Student: The target is a DUF3883 domain-containing protein from Priestia megaterium, possibly just one domain of it: MGFNGEILVLNCEKQDLINHGRPDLAEQVVHTSVIEGDGAGFNTLSFTPHGEPKFIEVKTTTGGKGTPFTMTLNEVAFSEIHANHYYLYRLYNYNRIMNSGELYILEGDISRERELLATQFRVY

The starting binder is a nanobody, numbered sequentially rather than by an antibody scheme: EVQLVESGGGLVQTGDSLRLSCAASGSVAGLPAAAWFRQAPGKQRELVARVAVGLPPYYADFAKVRFTISRDTAKQTVYLQMSSLRPEDTAVYYCAVGVGATAYWGQGTQVTVSS

Backbone model:
């Protein structure tokens, strides 16, 4: 589910850049998790039409717009450090058969945009 | 179609340096994301270093003092400069490049560090 939603977003980002006359940037859009795994703090590299990087984290649910989602501490820290270029794409009402859904976007430091509830702890 | 060819490996002594190169043929769109991995005999492949547009390089703990990743987008080449090599660094080193939703991998280059 998550991987297919991430690919949907990747293809939408490429098409948006093409529609803005930037096929050169569209070619550079990459699903970074394919070479890095899950530890990078985001899963998709895209660009604004002006060439600024977009660090996108896609969170997919079949649930409605209000469905909570989890973030690792690394993901939250990444959003704080790279707030000017960070985007969380929440893909909701995702339909696995149609590979379609609805999207809202949170920009910047996620800790300032939403309440965070700690759910997992590592004990030493 | 993207093909990656690693080179620069070989047999060296403890304490030596090597520079690995990964040359890409085909369109890699300016190398927006690239990485080096390694795999020692009997072990799982592990990340060594990665780069992406707009971010500083990332290194695994074992690499962050001794190794440097870089890219030359004009030559479509990714480099791994390795210094202070140790026998534990003995492995096949693989280059990976991300293009769209696809990861491309080289065939690997052997690095052997003797004591």

Where do they meet?

Tutor: Every structure and change in binding here is a model's prediction, with no experiment behind it. The binder's CDR1 lies against target E27, Q28 and V30. In CDR2, R50 forms a salt bridge with target E36, while V53 and L55 meet an aromatic patch. CDR3 runs along target residues 29 to 35, and framework F37 touches target I35.

Student: What happens with G100A/A103N, both in CDR3?

Tutor: Predicted binding is reduced. Binder G100 originally makes backbone hydrogen bonds with target V29 and H31, and A103 rests on V34. The variant docks differently, with A100 against target N93 and N95, and N103 against N95 and I97. Neither edit can be blamed alone, and the start remains the running best.

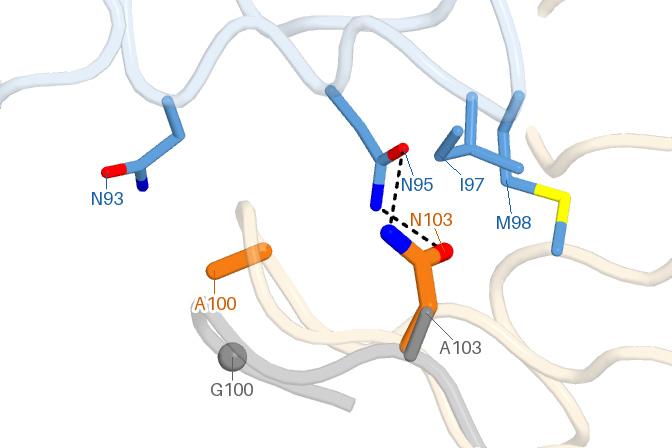
G100A/A103N near target N93, N95 and I97, with the old binder laid onto the new pose; old side chains are gray, new ones orange and target residues blue. In every panel, a dashed line is a polar contact in that particular model; only those that persist from model to model count as bonds in the text.

Student: And L55F, in CDR2?

Tutor: Predicted binding is essentially unchanged, but the pose shifts. The leucine nestles among target F42, F55, F78 and H82, whereas the phenylalanine lies against target L8, C12, G101 and L103. The tie therefore doesn't show that a ring fits the original patch. L55 stays.

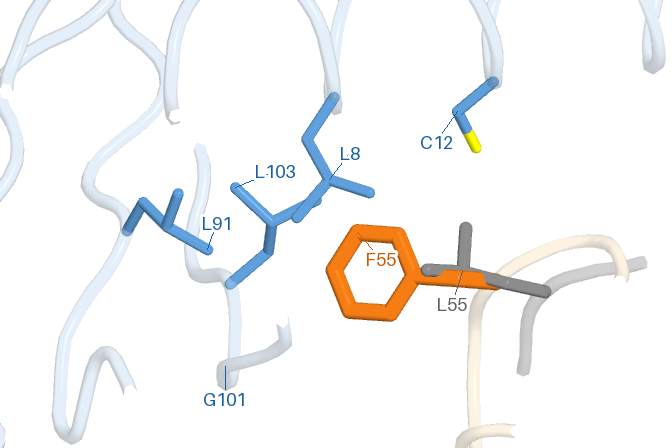
L55F near target L8, C12, G101 and L103, with the old binder laid onto the new pose.

Student: What about R50G/G54R in the same loop?

Tutor: By the model, this variant is far less likely to bind, and it has no reliable pose. It removes the arginine that pairs with target E36 and touches A40, and adds one where glycine only grazes target P53 and F55. Either edit could be responsible.

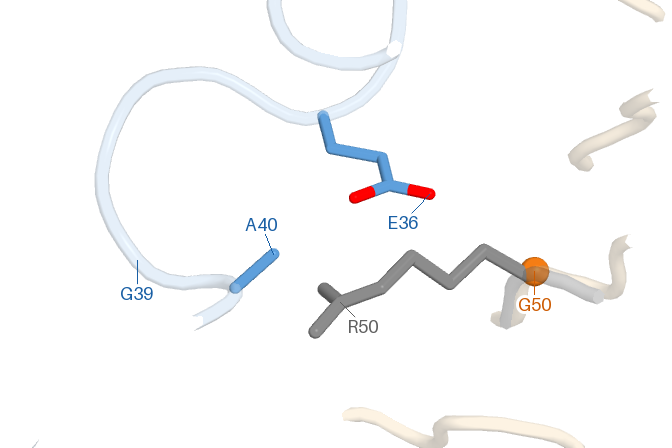
R50G on the earlier design's pose, with target E36, G39 and A40.

Student: How does T102L in CDR3 fare?

Tutor: Predicted binding falls sharply. The threonine only brushes target V34, and with leucine the model cannot place the binder confidently. So faint a contact doesn't explain the loss; perhaps threonine helps shape the loop.

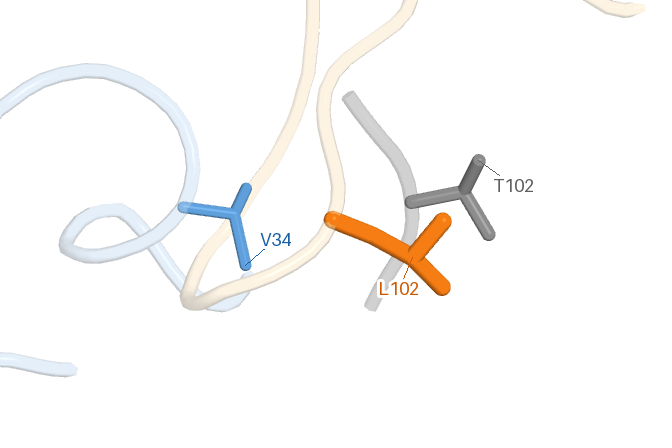
T102L on the earlier design's pose, with target V34.

Student: What does R50T do?

Tutor: It greatly reduces predicted binding, leaving the pose uncertain. Threonine is short and neutral, so it cannot reproduce arginine's salt bridge to target E36 and probably falls short of A40. Losing those contacts may matter in this design.

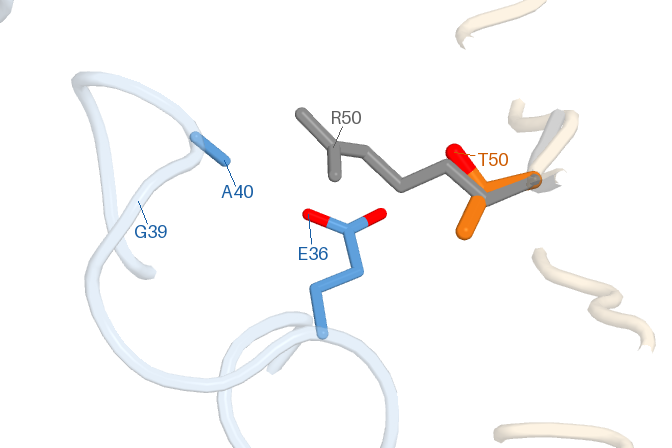
R50T on the earlier design's pose, with target E36, G39 and A40.

Student: And V53W, also in CDR2?

Tutor: The model makes binding much less likely. Valine sits against target F47, but no dependable pose emerges with tryptophan. Both are hydrophobic, so the likely trouble is the size and shape of the double ring.

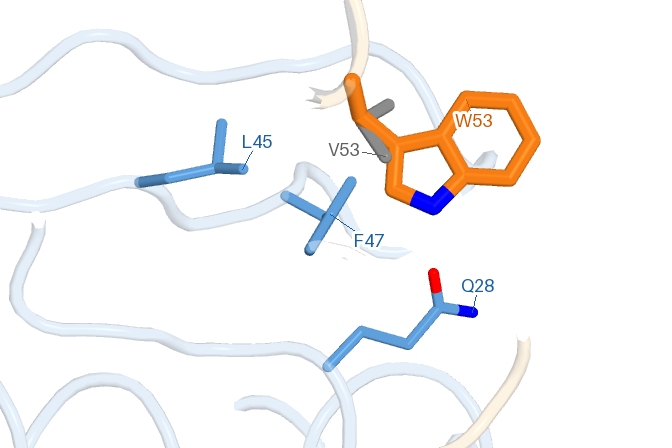
V53W with target Q28, L45 and F47.

Student: What comes of G98Y in CDR3?

Tutor: A large drop in predicted binding. Glycine lies just within reach of target V30 and I35, and the tyrosine variant has no trustworthy placement. The gap there may be too shallow for a ring.

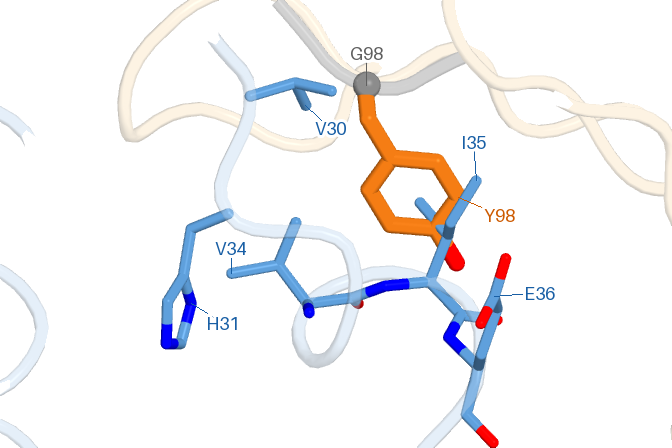
G98Y on the earlier design's pose, with target V30, H31, V34 and I35.

Student: How about G54F in CDR2?

Tutor: Predicted binding is reduced, and the pose becomes doubtful. The glycine skims target P53 and F55. A phenyl ring might crowd them, or the loop may need a backbone bend that glycine makes most easily.

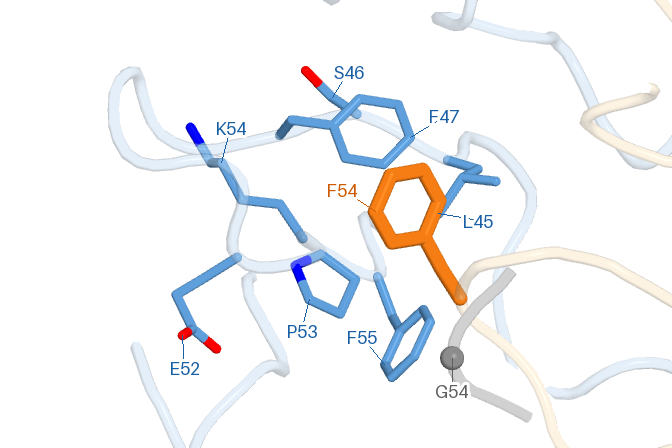
G54F on the earlier design's pose, with target L45, F47, P53 and F55.

Student: What about L55K next door?

Tutor: That variant is far less likely to bind, by the model, which finds no convincing pose. Leucine's oily side chain suits target F42, F55, F78 and H82. Lysine would bring a charge into that largely nonpolar patch, probably at the cost of shedding its water.

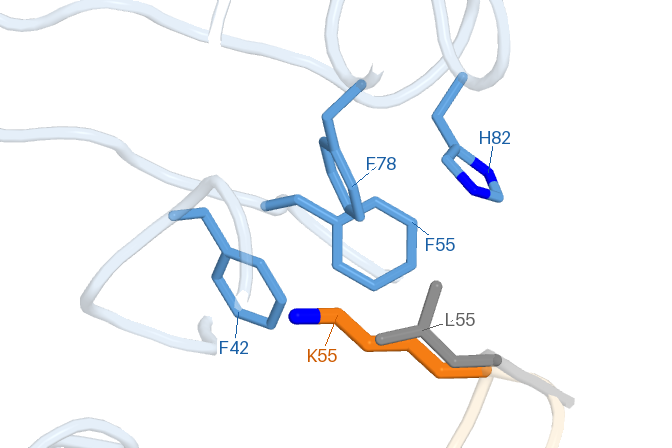
L55K on the earlier design's pose, with target F42, F55, F78 and H82.

Student: And R50Q?

Tutor: Predicted binding is reduced, though less severely than with threonine. Glutamine can donate hydrogen bonds, but lacks the charge that pairs arginine with target E36. The pose is too uncertain to say what it touches.

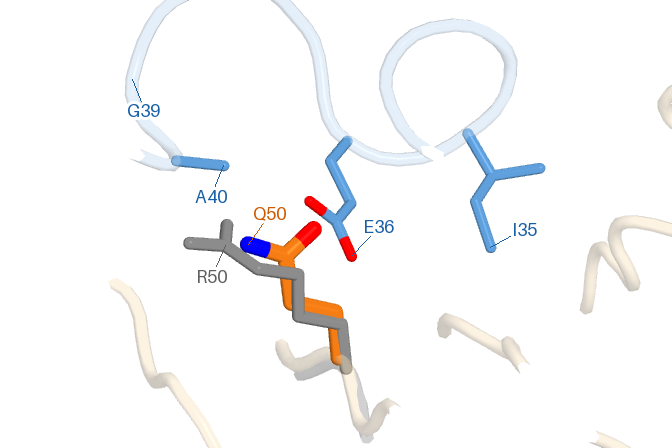
R50Q with target I35, E36, G39 and A40.

Student: What does G100L do in CDR3?

Tutor: It reduces predicted binding steeply, and no clear pose remains. Glycine brings the binder's backbone close enough to hydrogen bond with that of target V29 and H31. A side chain plausibly obstructs that approach, which would also fit the earlier variant containing G100A.

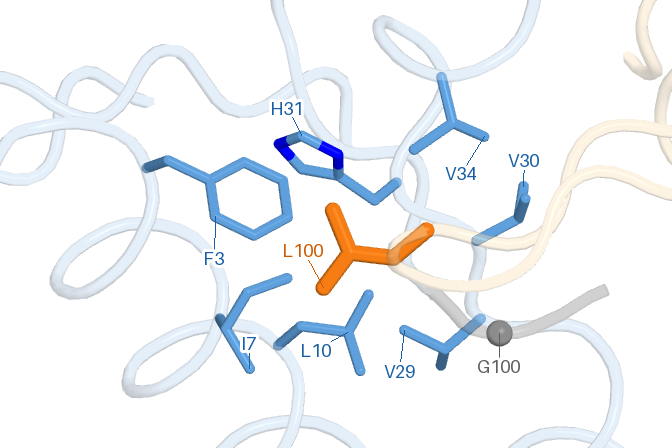
G100L on the earlier design's pose, with target I7, L10, V29 and H31.

Student: How does A29P in CDR1 compare?

Tutor: Predicted binding is improved, and this becomes the running best. Alanine touches target E27 and Q28, while proline keeps only E27, so added contact isn't the explanation. Proline restricts the backbone and may hold CDR1 in a suitable shape.

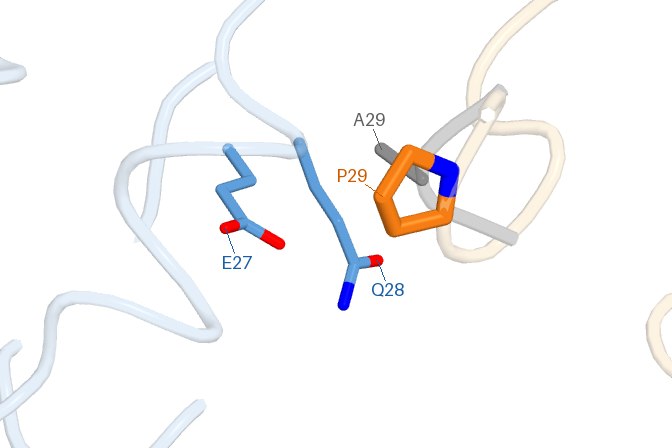
A29P with target E27 and Q28.

Student: What happens when V53I/G98A is added to that?

Tutor: By the model, the binder is more likely to bind, so both edits join the running best. Isoleucine keeps valine's contact with target F47. Alanine rests against target V30 and I35, which glycine hardly reaches. Each adds just one carbon, perhaps filling space without crowding, but the credit can't be divided between them.

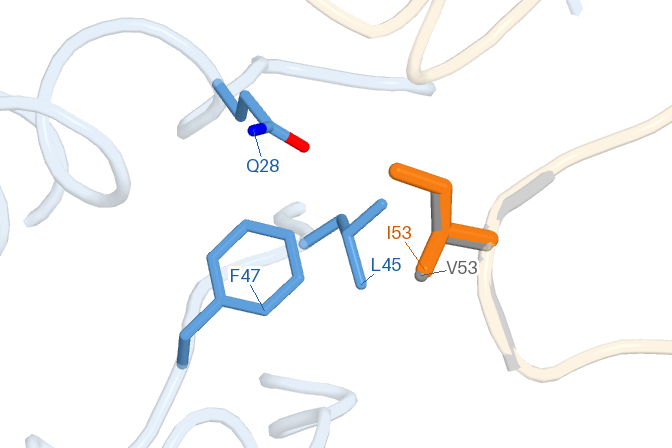
V53I with target Q28, L45 and F47.

Student: And R50S on this design?

Tutor: Predicted binding stays about level, and the running best keeps R50. Serine replaces the salt bridge to target E36 with a hydrogen bond to the same residue. A positive charge therefore seems dispensable here. Threonine and glutamine were placed in the starting design, so the contrast could reflect either serine itself or support from the intervening edits.

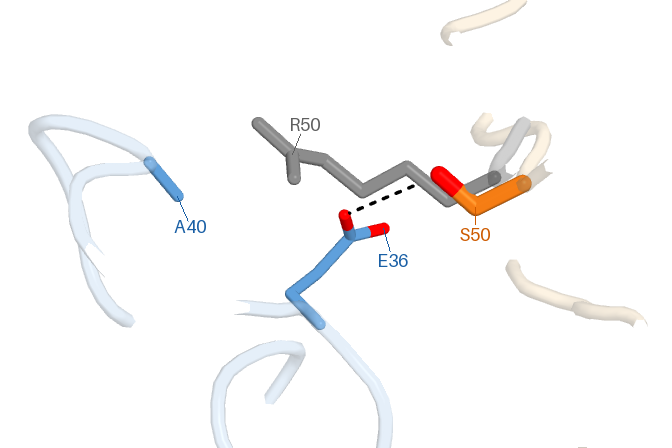
R50S with target E36 and A40.

Student: What about A96L, at the base of CDR3?

Tutor: Binding is less likely, by the model. Leucine lies against target I35 just as alanine does, and binder A33 and R50 also gain contact with I35. Those contacts don't account for the decline, though the extra bulk may strain the fit. A96 is retained.

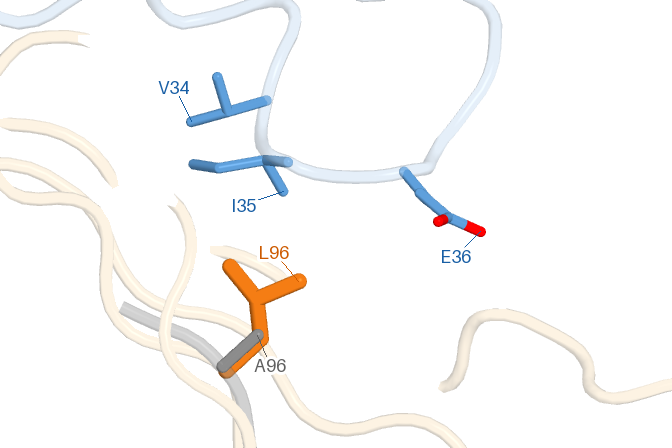
A96L with target V34, I35 and E36.

Student: How does G54L fare?

Tutor: Predicted binding is greatly reduced, with no settled pose. Glycine's light touch on target P53 and F55 might look like room to fill, but leucine, like phenylalanine, does worse. Tight space or a need for glycine's flexibility would explain both.

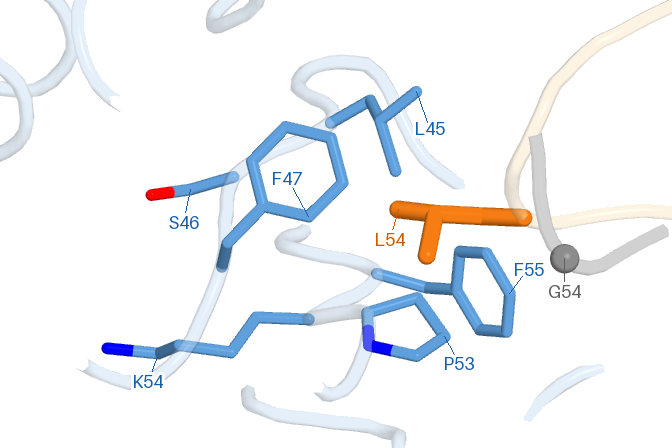
G54L on the earlier design's pose, with target L45, F47, P53 and F55.

Student: And A33Q in CDR1?

Tutor: It improves predicted binding and is carried into the running best. Alanine only grazes target V30, T32 and I35. Glutamine lies against T32 and I35 and hydrogen bonds to both the T32 backbone and E36, while binder F37 regains its contact with I35. Glutamine's length and amide tip seem well matched to a spot where nonpolar surface borders polar groups.

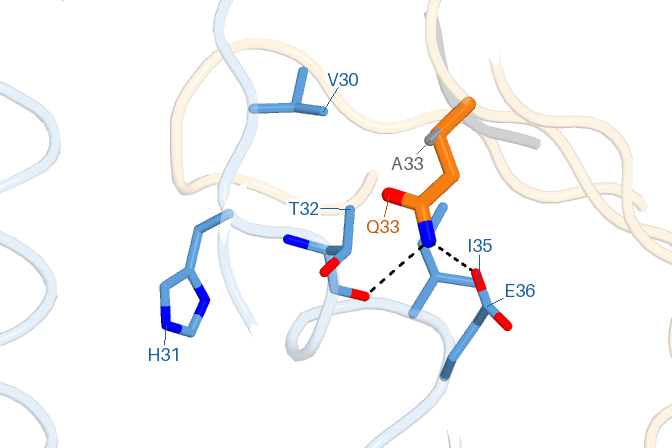
A33Q with target V30, T32, I35 and E36.

Student: What does A98S do in CDR3?

Tutor: Predicted binding is reduced, so A98 stays. Alanine contacts both target V30 and I35, but serine keeps only V30. A hydroxyl is probably a poorer partner than a methyl for those hydrocarbon side chains.

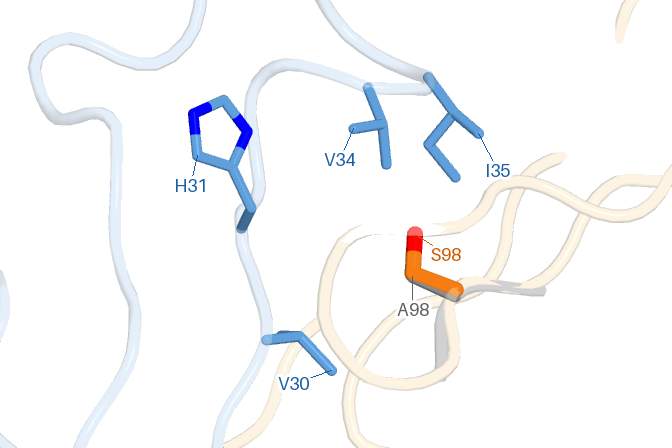
A98S with target V30, H31, V34 and I35.

Student: Which design is best overall?

Tutor: The one carrying A29P/A33Q/V53I/G98A: EVQLVESGGGLVQTGDSLRLSCAASGSVPGLPQAAWFRQAPGKQRELVARVAIGLPPYYADFAKVRFTISRDTAKQTVYLQMSSLRPEDTAVYYCAVAVGATAYWGQGTQVTVSS

Its predicted binding is greatly improved over the start, although confidence in the modelled interface is only moderate.

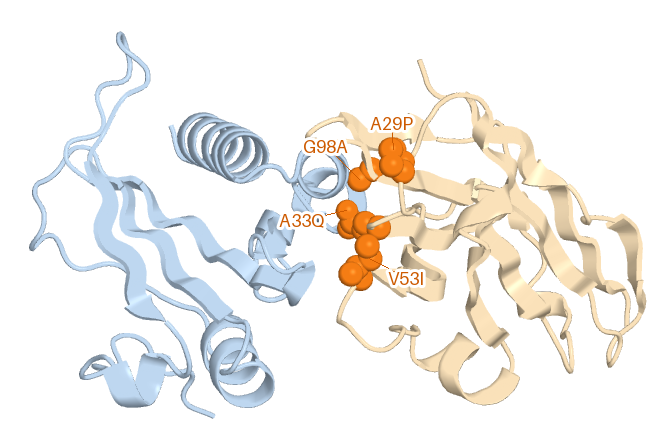
The whole final complex, with the target pale blue, the binder pale orange and side chains that differ from the start as orange spheres.

Student: So what does this target want from a binder?

Tutor: The predictions favor compact nonpolar side chains on its hydrophobic surfaces. Binder L55 meets target F42, F55, F78 and H82, and I53 meets F47. Binder P32, F37, A96, A98 and A103 cover target V30, V34 and I35, with P29 beside E27.

They also favor polar partners for target E36: glutamine at binder position 33, which reaches the T32 backbone too, and arginine at 50, where serine does about as well in a later design. Glycine is favored at binder 54 and at 100, whose backbone bonds to target H31.

They argue against bulky replacements at binder 54, 96, 98, 100 and 102, and against tryptophan at 53, lysine at 55, serine at 98 and, at least in the starting design, threonine or glutamine at 50. Where the binder only grazes this target, the predictions favor a side chain matched to the space and nearby polar groups, rather than simply a larger hydrophobic one.